Mutating an antibody Fv against a bacterial peptidase C-terminal domain

A lysine on one of the target's strands marks this site, offering both its charged side chain and its backbone to the antibody. Around it lie more charged residues, a few aromatic ones and a short loop containing a glycine. The target is a peptidase C-terminal archaeal/bacterial domain-containing protein from a Verrucomicrobiota bacterium, and the sequence may be just one domain of it.

Target sequence: MREDYWGGDLGSGEKKAVRQQLFKGNEYWFWLGTEVDKAKVSVHVYDSDGKLAEEPDSWEKGHFAAAHVIPKATGSYFIIVSVEQSPEERTHWALVYGFR

Starting Fv: VH: DVQLQESGPSLVKPSQTLSLTCSVTGDVDGIHIVSWIRKFPGNRLEYMGYVFDDGSTLYNPSLKSRISITRDTSKNQYYLDLNSVTTEDTATYYCANDSSDYWGQGTLVTVSA VL: DIVLTQSPATLSVTPGNSVSLSCRASQSVRNRLHWYQQKSHESPRLLIKAVSTRLSGIPSRFSGSGSGTDFTLSINSVETEDFGMYFCQQDLRLPATFGGGTKLEIK

Folding the sequences together gives this model.
């Protein structure tokens, strides 16, 4: 089974959006990580109207973060990936998701 | 290391379309989210919308029927079109790289008969 | 949807004195509250992100505090270069929204 994957580089304080079609009836997790141990990252998911779509058990923990999404509607969602702080000028990040 | 500059007309008549260009120079590889923001007389700031790397957009609902944000990546330019303007659209218009919080200098657009 | 109310609208201060600027949100914005400065004839500049994190190059006399719905920007020993407009901003819900601003002016 192959999970979808996104990756890139961000500077400290920078952010990028990833767009993904999500389906009502599925339960999704998005996991964001970096190999830079001292970095702080965040991930947040919004519906197409800009409403926060993640569940309260979403979390941030240093160089890892996760967003839990149970879509109330099928549609396009924006996943905002951020490197909040990092000792590196550019921080390589990876985002994966899974669903059931 | 990134510079953004707004350009376009300073005077637009009611019912016309306001069209602005944001030209980006410098280290453009770090630009992932570009937004248009306006500042009304009286200092109220309003995000108008965003355009993302894949060309998708997210618009302020109050403007959704009138706004179009587009880009030309080969020219490093971003465009704002606001249709059917009224005098209430008089404002200073900014483009910004929201990825790293760099703002253009802003351009005043007056909507007047 | 999320309204940010800043007070006072204008704050007159003699350089050297300290001030606090208030921002209140209509609903919790968690820690997604940021502070911008805009001086005359300049674009807005981010000072503090996520309540309390100063950006590089921002003087230590600026500090932020608060949580949920009540937030404060403090400026210890105001300098003449600090006069201008200050806006709070939330980005928990998109599009981001700004408060109405506080004008910091010389007394």
């Amino acid at each position: 089974m192959r999970e979808d994957y996104w990756g890139g580089d961000l500077g400290s304080g920078e952010k990028k959006a990833v767009r993904q079609q999500l389906f009502k009836g599925n339960e999704y997790w998005f996991w964001l990580g970096t190999e830079v141990d001292k970095a702080k990252v965040s991930v947040h998911v919004y519906d197409s109207d800009g409403k926060l779509a993640e569940e309260p058990d979403s979390w941030e923990k240093g160089h890892f973060a996760a967003a839990h999404v149970i879509p109330k509607a099928t549609g396009s969602y924006f996943i905002i990936v951020s490197v909040e702080q990092s000792p590196e000028e550019r921080t390589h990040w990876a985002l994966v998701y899974g669903f059931r | 290391d990134v510079q953004l500059q707004e350009s376009g007309p300073s005077l637009v008549k009611p019912s016309q379309t306001l069209s602005l260009t944001c030209s980006v120079t410098g280290d453009v590889d770090g630009i992932h989210i570009v937004s248009w923001i306006r500042k009304f007389p009286g200092n109220r700031l309003e995000y108008m919308g965003y355009v993302f790397d894949d060309g998708s957009t997210l618009y302020n609902p109050s403007l959704k029927s009138r706004i179009s944000i587009t880009r030309d990546t080969s020219k490093n330019q971003y465009y704002l079109d606001l249709n059917s303007v009224t005098t209430e659209d008089t404002a200073t218009y900014y483009c910004a790289n929201d990825s790293s919080d760099y703002w253009g200098q802003g351009t005043l657009v007056t909507v007047s008969a | 949807d999320i309204v940010l109310t800043q007070s006072p609208a204008t704050l007159s201060v003699t350089p050297g004195n300290s001030v606090s600027l208030s921002c209140r949100a209509s609903q919790s914005v968690r820690n997604r509250l940021h502070w911008y400065q805009q001086k005359s004839h300049e674009s807005p500049r981010l000072l503090i992100k996520a309540v309390s994190t100063r950006l590089s190059g921002i003087p230590s006399r600026f500090s932020g505090s608060g949580s949920g719905t009540d937030f404060t920007l403090s400026i210890n020993s105001v300098e003449t270069e600090d006069f201008g407009m200050y806006f709070c901003q939330q980005d928990l819900r998109l599009p981001a929204t700004f408060g109405g601003g506080t004008k910091l002016e010389i007394k």

Nothing here is measured in a laboratory: every structure and outcome is a computed prediction. Numbering is sequential along each chain, not by an antibody scheme, and residues marked heavy or light belong to the binder. Each candidate is built on, and compared with, the parent sequence, meaning the best design so far.

Candidate 1 is heavy S99H with light L94W. Heavy Ser99, in CDR-H3, hydrogen-bonds to the backbone of target Lys15, partly through its own backbone. Light Leu94, in CDR-L3, rests on target Tyr46 and Gly50 and shares a backbone hydrogen bond with the glycine. The pair is expected to reduce affinity sharply. The model cannot place the antibody reliably, so new contacts are unknown. Both mutations add bulk where the backbones meet, and either may prevent that close approach.

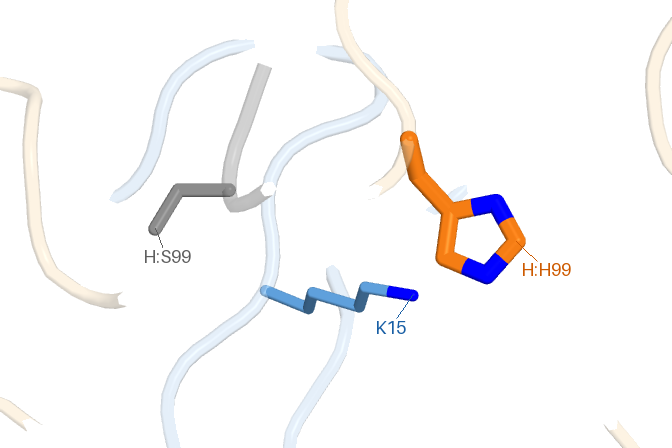
Heavy S99H beside target Lys15, overlaid on the parent's pose, with the old side chain gray, the new one orange and target residues blue. Each close-up shows one of several predicted models, with close polar atoms joined by dashes; the description keeps to bonds found in a majority of the models.

Candidate 2 is heavy D54R/S56E/S100K. In CDR-H2, Asp54 forms a salt bridge with target Arg19, and Ser56 lies against target Arg19 and Phe78. In CDR-H3, Ser100 touches target Glu14. These mutations are expected to reduce affinity. Heavy Glu56 takes over the salt bridge and still meets Phe78, but heavy Arg54 and Lys100 find no stable partner. Packing on target Lys16 and the salt bridge from light Asp91 to target Lys15 are also lost. Added positive charge may suit this basic strand poorly.

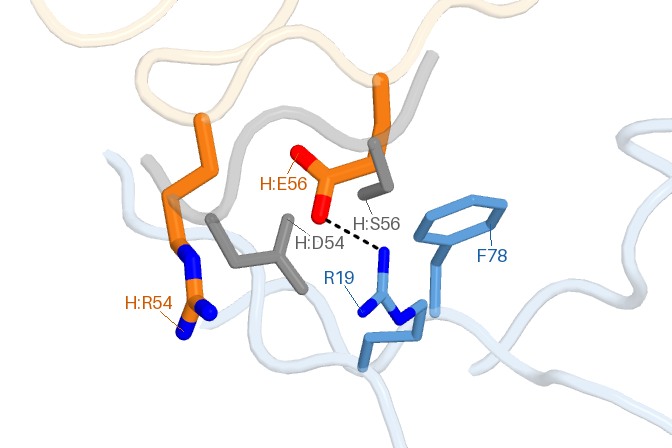
Heavy S56E/D54R with target Arg19 and Phe78.

Candidate 3 is light L92V/R93W. The backbone of Leu92 hydrogen-bonds to target Tyr46 while the residue leans on target Leu52, and Arg93 only grazes target Tyr46, Gly50 and Lys51. The change is expected to enhance affinity and becomes the parent sequence. Light Val92 makes a backbone-to-backbone hydrogen bond with Leu52, and light Trp93 lies on Lys51 and bonds to the backbone of target Asp49. Heavy Ser56 now hydrogen-bonds to target Arg19. A closer fit to the target's loop plausibly outweighs the loss of salt bridges from light Arg30 to target Glu54 and light Asp91 to target Lys15.

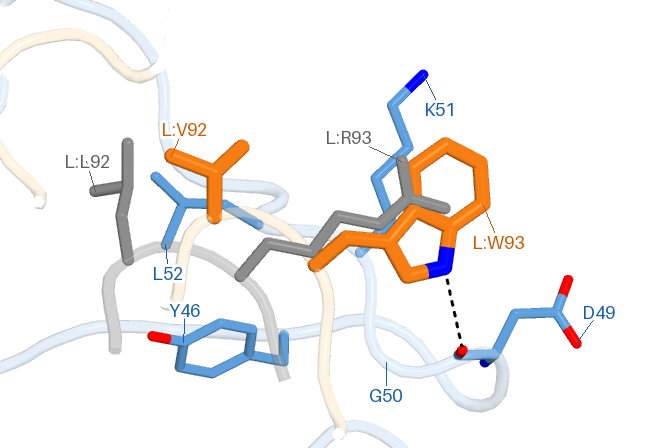
Light L92V/R93W with target Tyr46, Asp49, Gly50, Lys51 and Leu52.

Candidate 4 combines heavy S99R and light L94P, replacing the serine bonded to target Lys15 and the leucine on target Tyr46 and Gly50. Affinity is expected to fall steeply, and no dependable binding geometry emerges. Proline lacks a backbone amide hydrogen and could break the pairing with Gly50, while arginine brings bulk and like charge toward Lys15. Their effects cannot be separated.

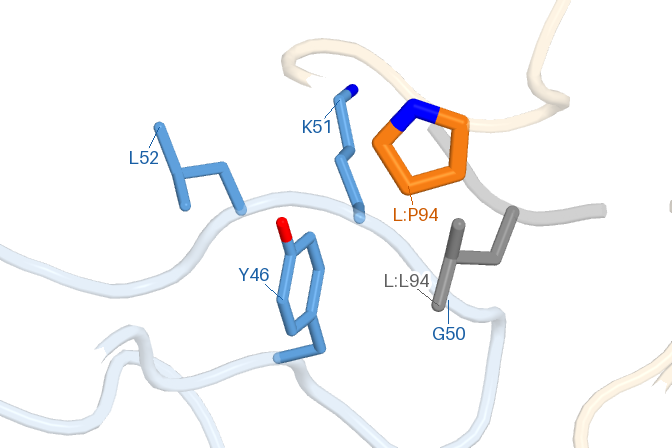
Light L94P with target Tyr46, Gly50, Lys51 and Leu52.

Candidate 5 is heavy G30S/H32Y with light W93N. In CDR-H1, Gly30 brushes target Glu14 and His32 rests on target Lys16. Light Trp93 contacts target Asp49 and Lys51. Affinity is expected to stay about level, so the parent sequence stands. Heavy Ser30 merely skims target Arg90, heavy Tyr32 reaches target Leu10 as well as Lys16, and light Asn93 keeps Lys51 but not the Asp49 bond. Gains and losses may cancel.

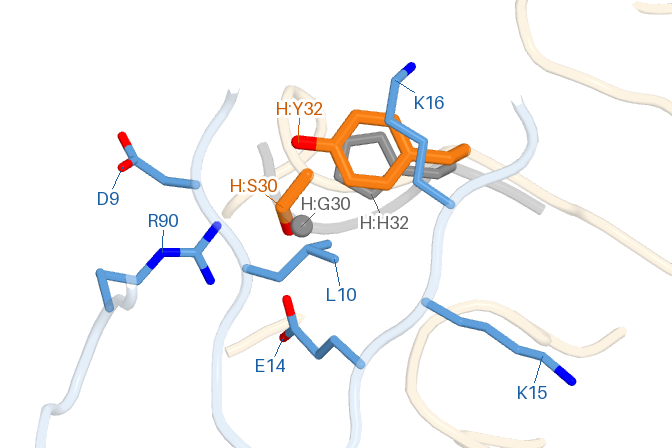
Heavy H32Y/G30S with target Asp9, Leu10, Glu14, Lys15, Lys16 and Arg90.

Candidate 6 is heavy D54W with light R32I/V92F. Heavy Asp54 pairs with target Arg19. Light Arg32, in CDR-L1, lies on target His44 and hydrogen-bonds to it and to target Tyr46, and light Val92 bonds to the backbone of target Leu52. Together the mutations are expected to reduce affinity greatly. The antibody adopts a different pose, with heavy Trp54 on target Ala17 and Arg19, light Ile32 on target Gly13 and Glu84, and light Phe92 on target Ser42, His44 and Glu84. Hydrophobic packing apparently cannot replace the polar bonds that help orient the Fv.

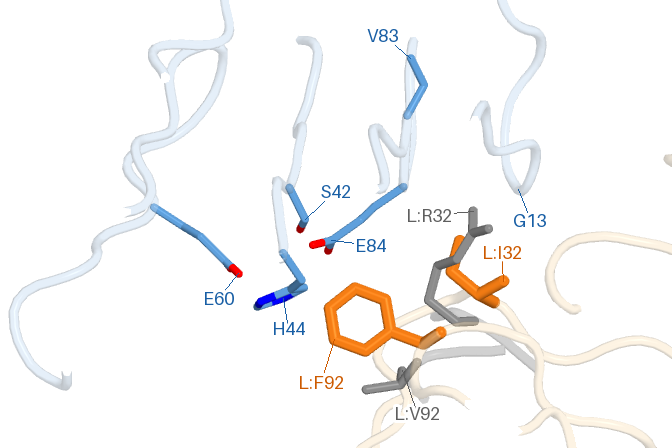
Light V92F/R32I, with the parent overlaid on the candidate's pose, near target Gly13, Ser42, His44, Glu60, Val83 and Glu84.

Candidate 7 is heavy F52D/S99L. Phe52, in CDR-H2, covers target Ala17 and Phe78, and Ser99 holds the backbone of target Lys15. A large reduction in affinity is expected, with the antibody's placement left uncertain. Aspartate puts a charge on a nonpolar patch, and leucine trades the serine hydroxyl for bulk. Either could be responsible.

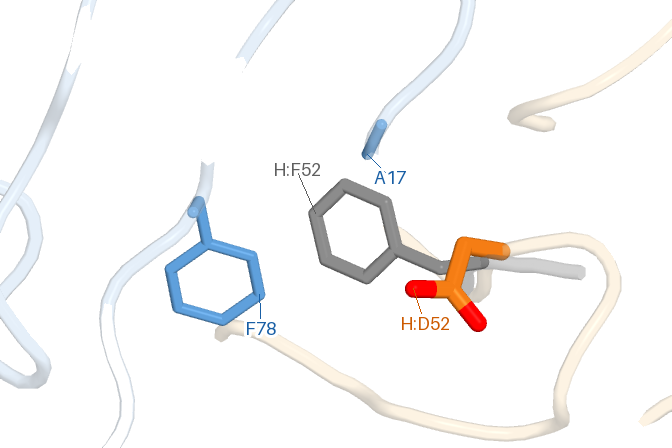
Heavy F52D, overlaid on the parent's pose, with target Ala17 and Phe78.

Candidate 8 is heavy H32Y with light W93N/P95I. Heavy His32 sits on target Lys16, light Trp93 meets target Asp49 and Lys51, and light Pro95 has no lasting target contact. This set is expected to enhance affinity and is carried forward. Heavy Tyr32 spreads across target Leu10, Lys15 and Lys16, hydrogen-bonding to target Arg90 and the backbone of target Asp9. Light Asn93 stays on Lys51 and bonds to the backbone of target Leu52, while light Asp91 and Val92 lose their backbone bonds. Light Ile95 makes no steady contact, but light Leu94 now also reaches target Phe78 and Ile80. Candidate 5 shares H32Y and W93N, so the difference lies in adding P95I, keeping heavy Gly30, or both. Removing the proline may let CDR-L3 settle further onto the target.

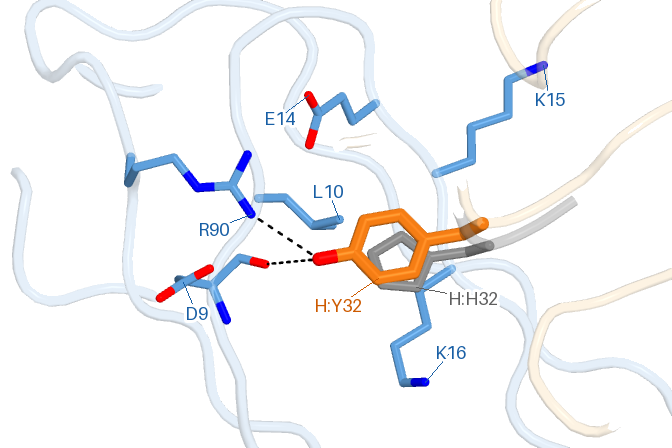
Heavy H32Y with target Asp9, Leu10, Glu14, Lys15, Lys16 and Arg90.

Candidate 9 is light K49Q/D91W. Lys49, a framework residue, forms a salt bridge with target Glu84, and Asp91 is now only marginally in contact with target Lys15 and Tyr46. The mutations are expected to reduce affinity. Light Gln49 hardly reaches Glu84, and light Trp91 lies against Lys15. That packing probably does not repay the lost ion pair and the removal of an acid near the lysine.

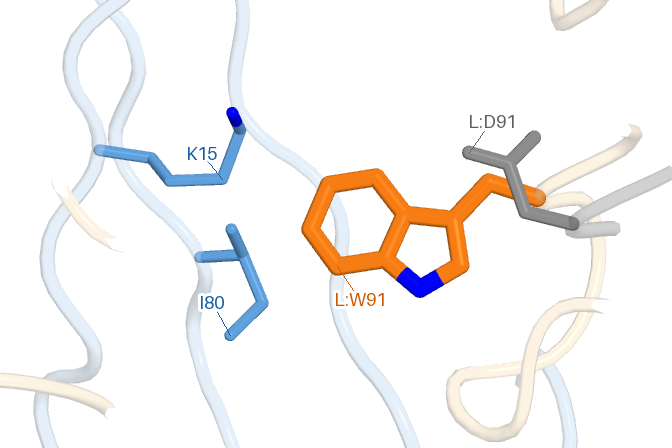
Light D91W with target Lys15 and Ile80.

Candidate 10 is light N93Y/L94W. Asn93 touches target Lys51 and bonds to the backbone of target Leu52. Leu94 nestles against target Tyr46, Gly50, Phe78 and Ile80. The two aromatics are expected to reduce affinity substantially. Light Tyr93 keeps Lys51 but loses the hydrogen bond. Light Trp94 retains the Gly50 backbone bond and trades Phe78 for target Lys15, while heavy Ser99 regains its bonds to Lys15, which the parent lacks. These contacts do not explain so large a drop, though tryptophan may fit the leucine's space poorly.

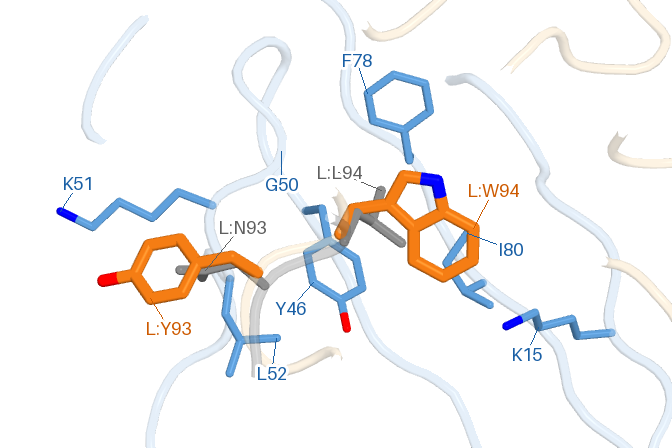
Light L94W/N93Y with target Lys15, Tyr46, Gly50, Lys51, Leu52, Phe78 and Ile80.

Candidate 11 is heavy D29W/L58N. Asp29 sits at the fringe near target Arg90, and Leu58, in CDR-H2, presses on target Asp49 and Gly50. Here affinity is expected to decline. Heavy Trp29 remains peripheral, and heavy Asn58 exchanges the packing for a hydrogen bond to the backbone of target Ser48. The loop may favor nonpolar cover, although losing the charge near Arg90 could also matter.

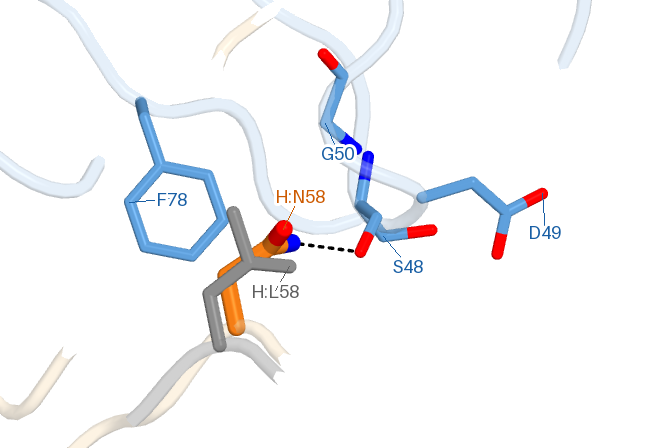
Heavy L58N with target Ser48, Asp49, Gly50 and Phe78.

Candidate 12 is heavy G30L/L58Q with light L94T. Heavy Gly30 skirts target Glu14 and Arg90, heavy Leu58 covers target Asp49 and Gly50, and light Leu94 contacts target Tyr46, Gly50, Phe78 and Ile80. The combination is expected to reduce affinity severely. Heavy Leu30 rests on Arg90, and heavy Gln58 touches Phe78 and bonds to the backbones of target Ser48 and Gly50. Light Thr94 adds a bond to Gly50 but no longer reaches Phe78 or Ile80. The new hydrogen bonds, which must compete with water, seem a poor substitute for leucine packing.

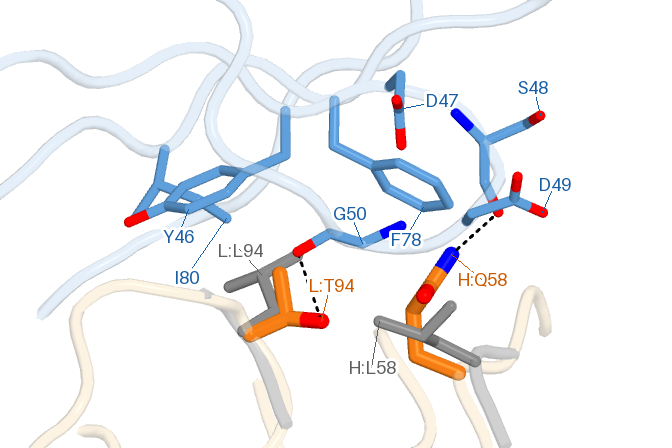
Light L94T and heavy L58Q with target Tyr46, Asp47, Ser48, Asp49, Gly50, Phe78 and Ile80.

Candidate 13 is heavy I33V/D98S. Ile33 lightly touches target Lys15, and Asp98, in CDR-H3, hydrogen-bonds to that lysine's backbone. Shortening both is expected to reduce affinity. Heavy Val33 has no consistent contact and heavy Ser98 scarcely meets Lys15, which suggests a looser hold on this strand.

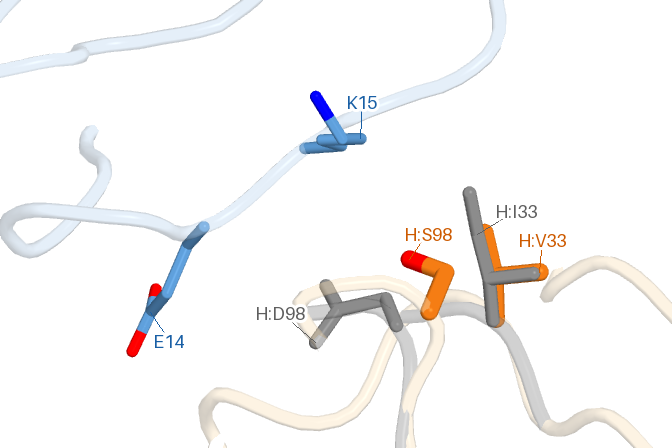
Heavy D98S/I33V with target Glu14 and Lys15.

Candidate 14 is heavy V34F/D98R. Val34 has no regular contact with the target, while Asp98 bonds to the backbone of target Lys15. The pair is expected to enhance affinity and becomes the parent sequence. Heavy Phe34 also stays off the target, and heavy Arg98 sits near the like charge of Lys15, which would ordinarily be unfavorable. However, heavy Ser99 recovers its bonds to the Lys15 backbone and heavy Ser100 returns to target Glu14. One or both mutations may reseat CDR-H3, but candidate 10 regains the same contacts, so these alone do not ensure a benefit.

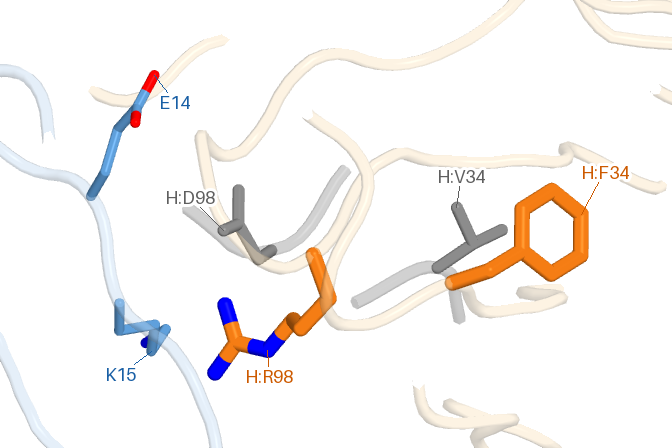
Heavy D98R/V34F with target Glu14 and Lys15.

Candidate 15 is heavy D54T with light R32G. Heavy Asp54 now only grazes target Arg19, whereas light Arg32 still hydrogen-bonds to target His44 and Tyr46. These mutations are expected to reduce affinity. Heavy Thr54 is barely within reach of target Ala17 and Arg19, light Gly32 loses the arginine's contacts, and heavy Ser99 gives up a bond to target Lys15. Removing the arginine is the likelier cause, though it is not tested alone.

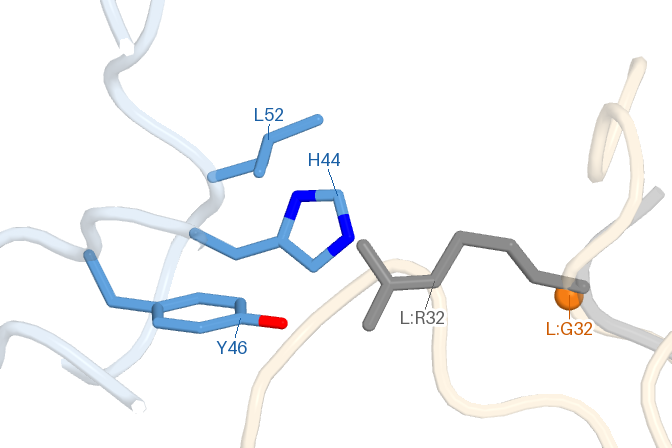
Light R32G with target His44, Tyr46 and Leu52.

The best design overall is candidate 14, which differs from the start by heavy H32Y/V34F/D98R and light L92V/R93N/P95I. Its interface is modelled with confidence, and it is expected to enhance affinity greatly over the starting Fv.

Final Fv: VH: DVQLQESGPSLVKPSQTLSLTCSVTGDVDGIYIFSWIRKFPGNRLEYMGYVFDDGSTLYNPSLKSRISITRDTSKNQYYLDLNSVTTEDTATYYCANRSSDYWGQGTLVTVSA VL: DIVLTQSPATLSVTPGNSVSLSCRASQSVRNRLHWYQQKSHESPRLLIKAVSTRLSGIPSRFSGSGSGTDFTLSINSVETEDFGMYFCQQDVNLIATFGGGTKLEIK

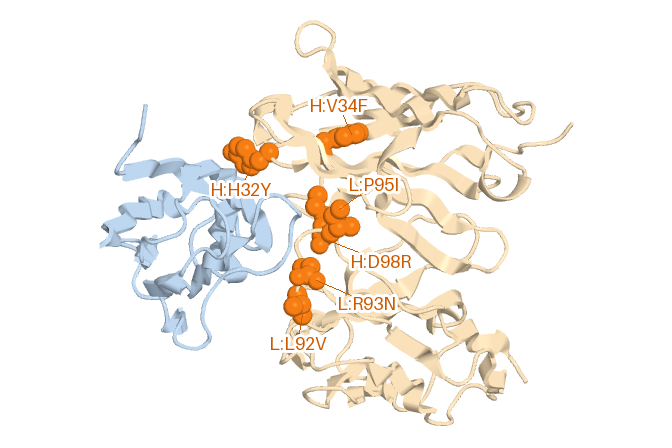
The final complex, with the target pale blue, the binder pale orange and side chains that differ from the start as orange spheres.

Every candidate carries several mutations, so preferences at single positions are inferences. On the heavy side, the predictions favor a small serine at position 99 against the backbone of target Lys15, Tyr32 over target Leu10 and Lys16, and the unvaried Asp53 paired with Lys16. They also favor Phe52 on target Ala17 and Phe78, Leu58 on target Asp49 and Gly50, and Asp54 and Ser56 near target Arg19.

On the light side, they favor Leu94 among target Tyr46, Gly50, Phe78 and Ile80, with its backbone free to bond to Gly50. Around it, they favor Asn93 at the backbone of target Leu52, Arg32 at target His44 and Tyr46, and Lys49 opposite target Glu84. Light Ile95 and heavy Phe34 and Arg98 are worth keeping, though their roles are unresolved. The predictions weigh against bulk at heavy 99, tryptophan, proline or threonine at light 94, polar replacements for heavy Phe52 or Leu58, and stripping the charge from light Arg32 or Lys49.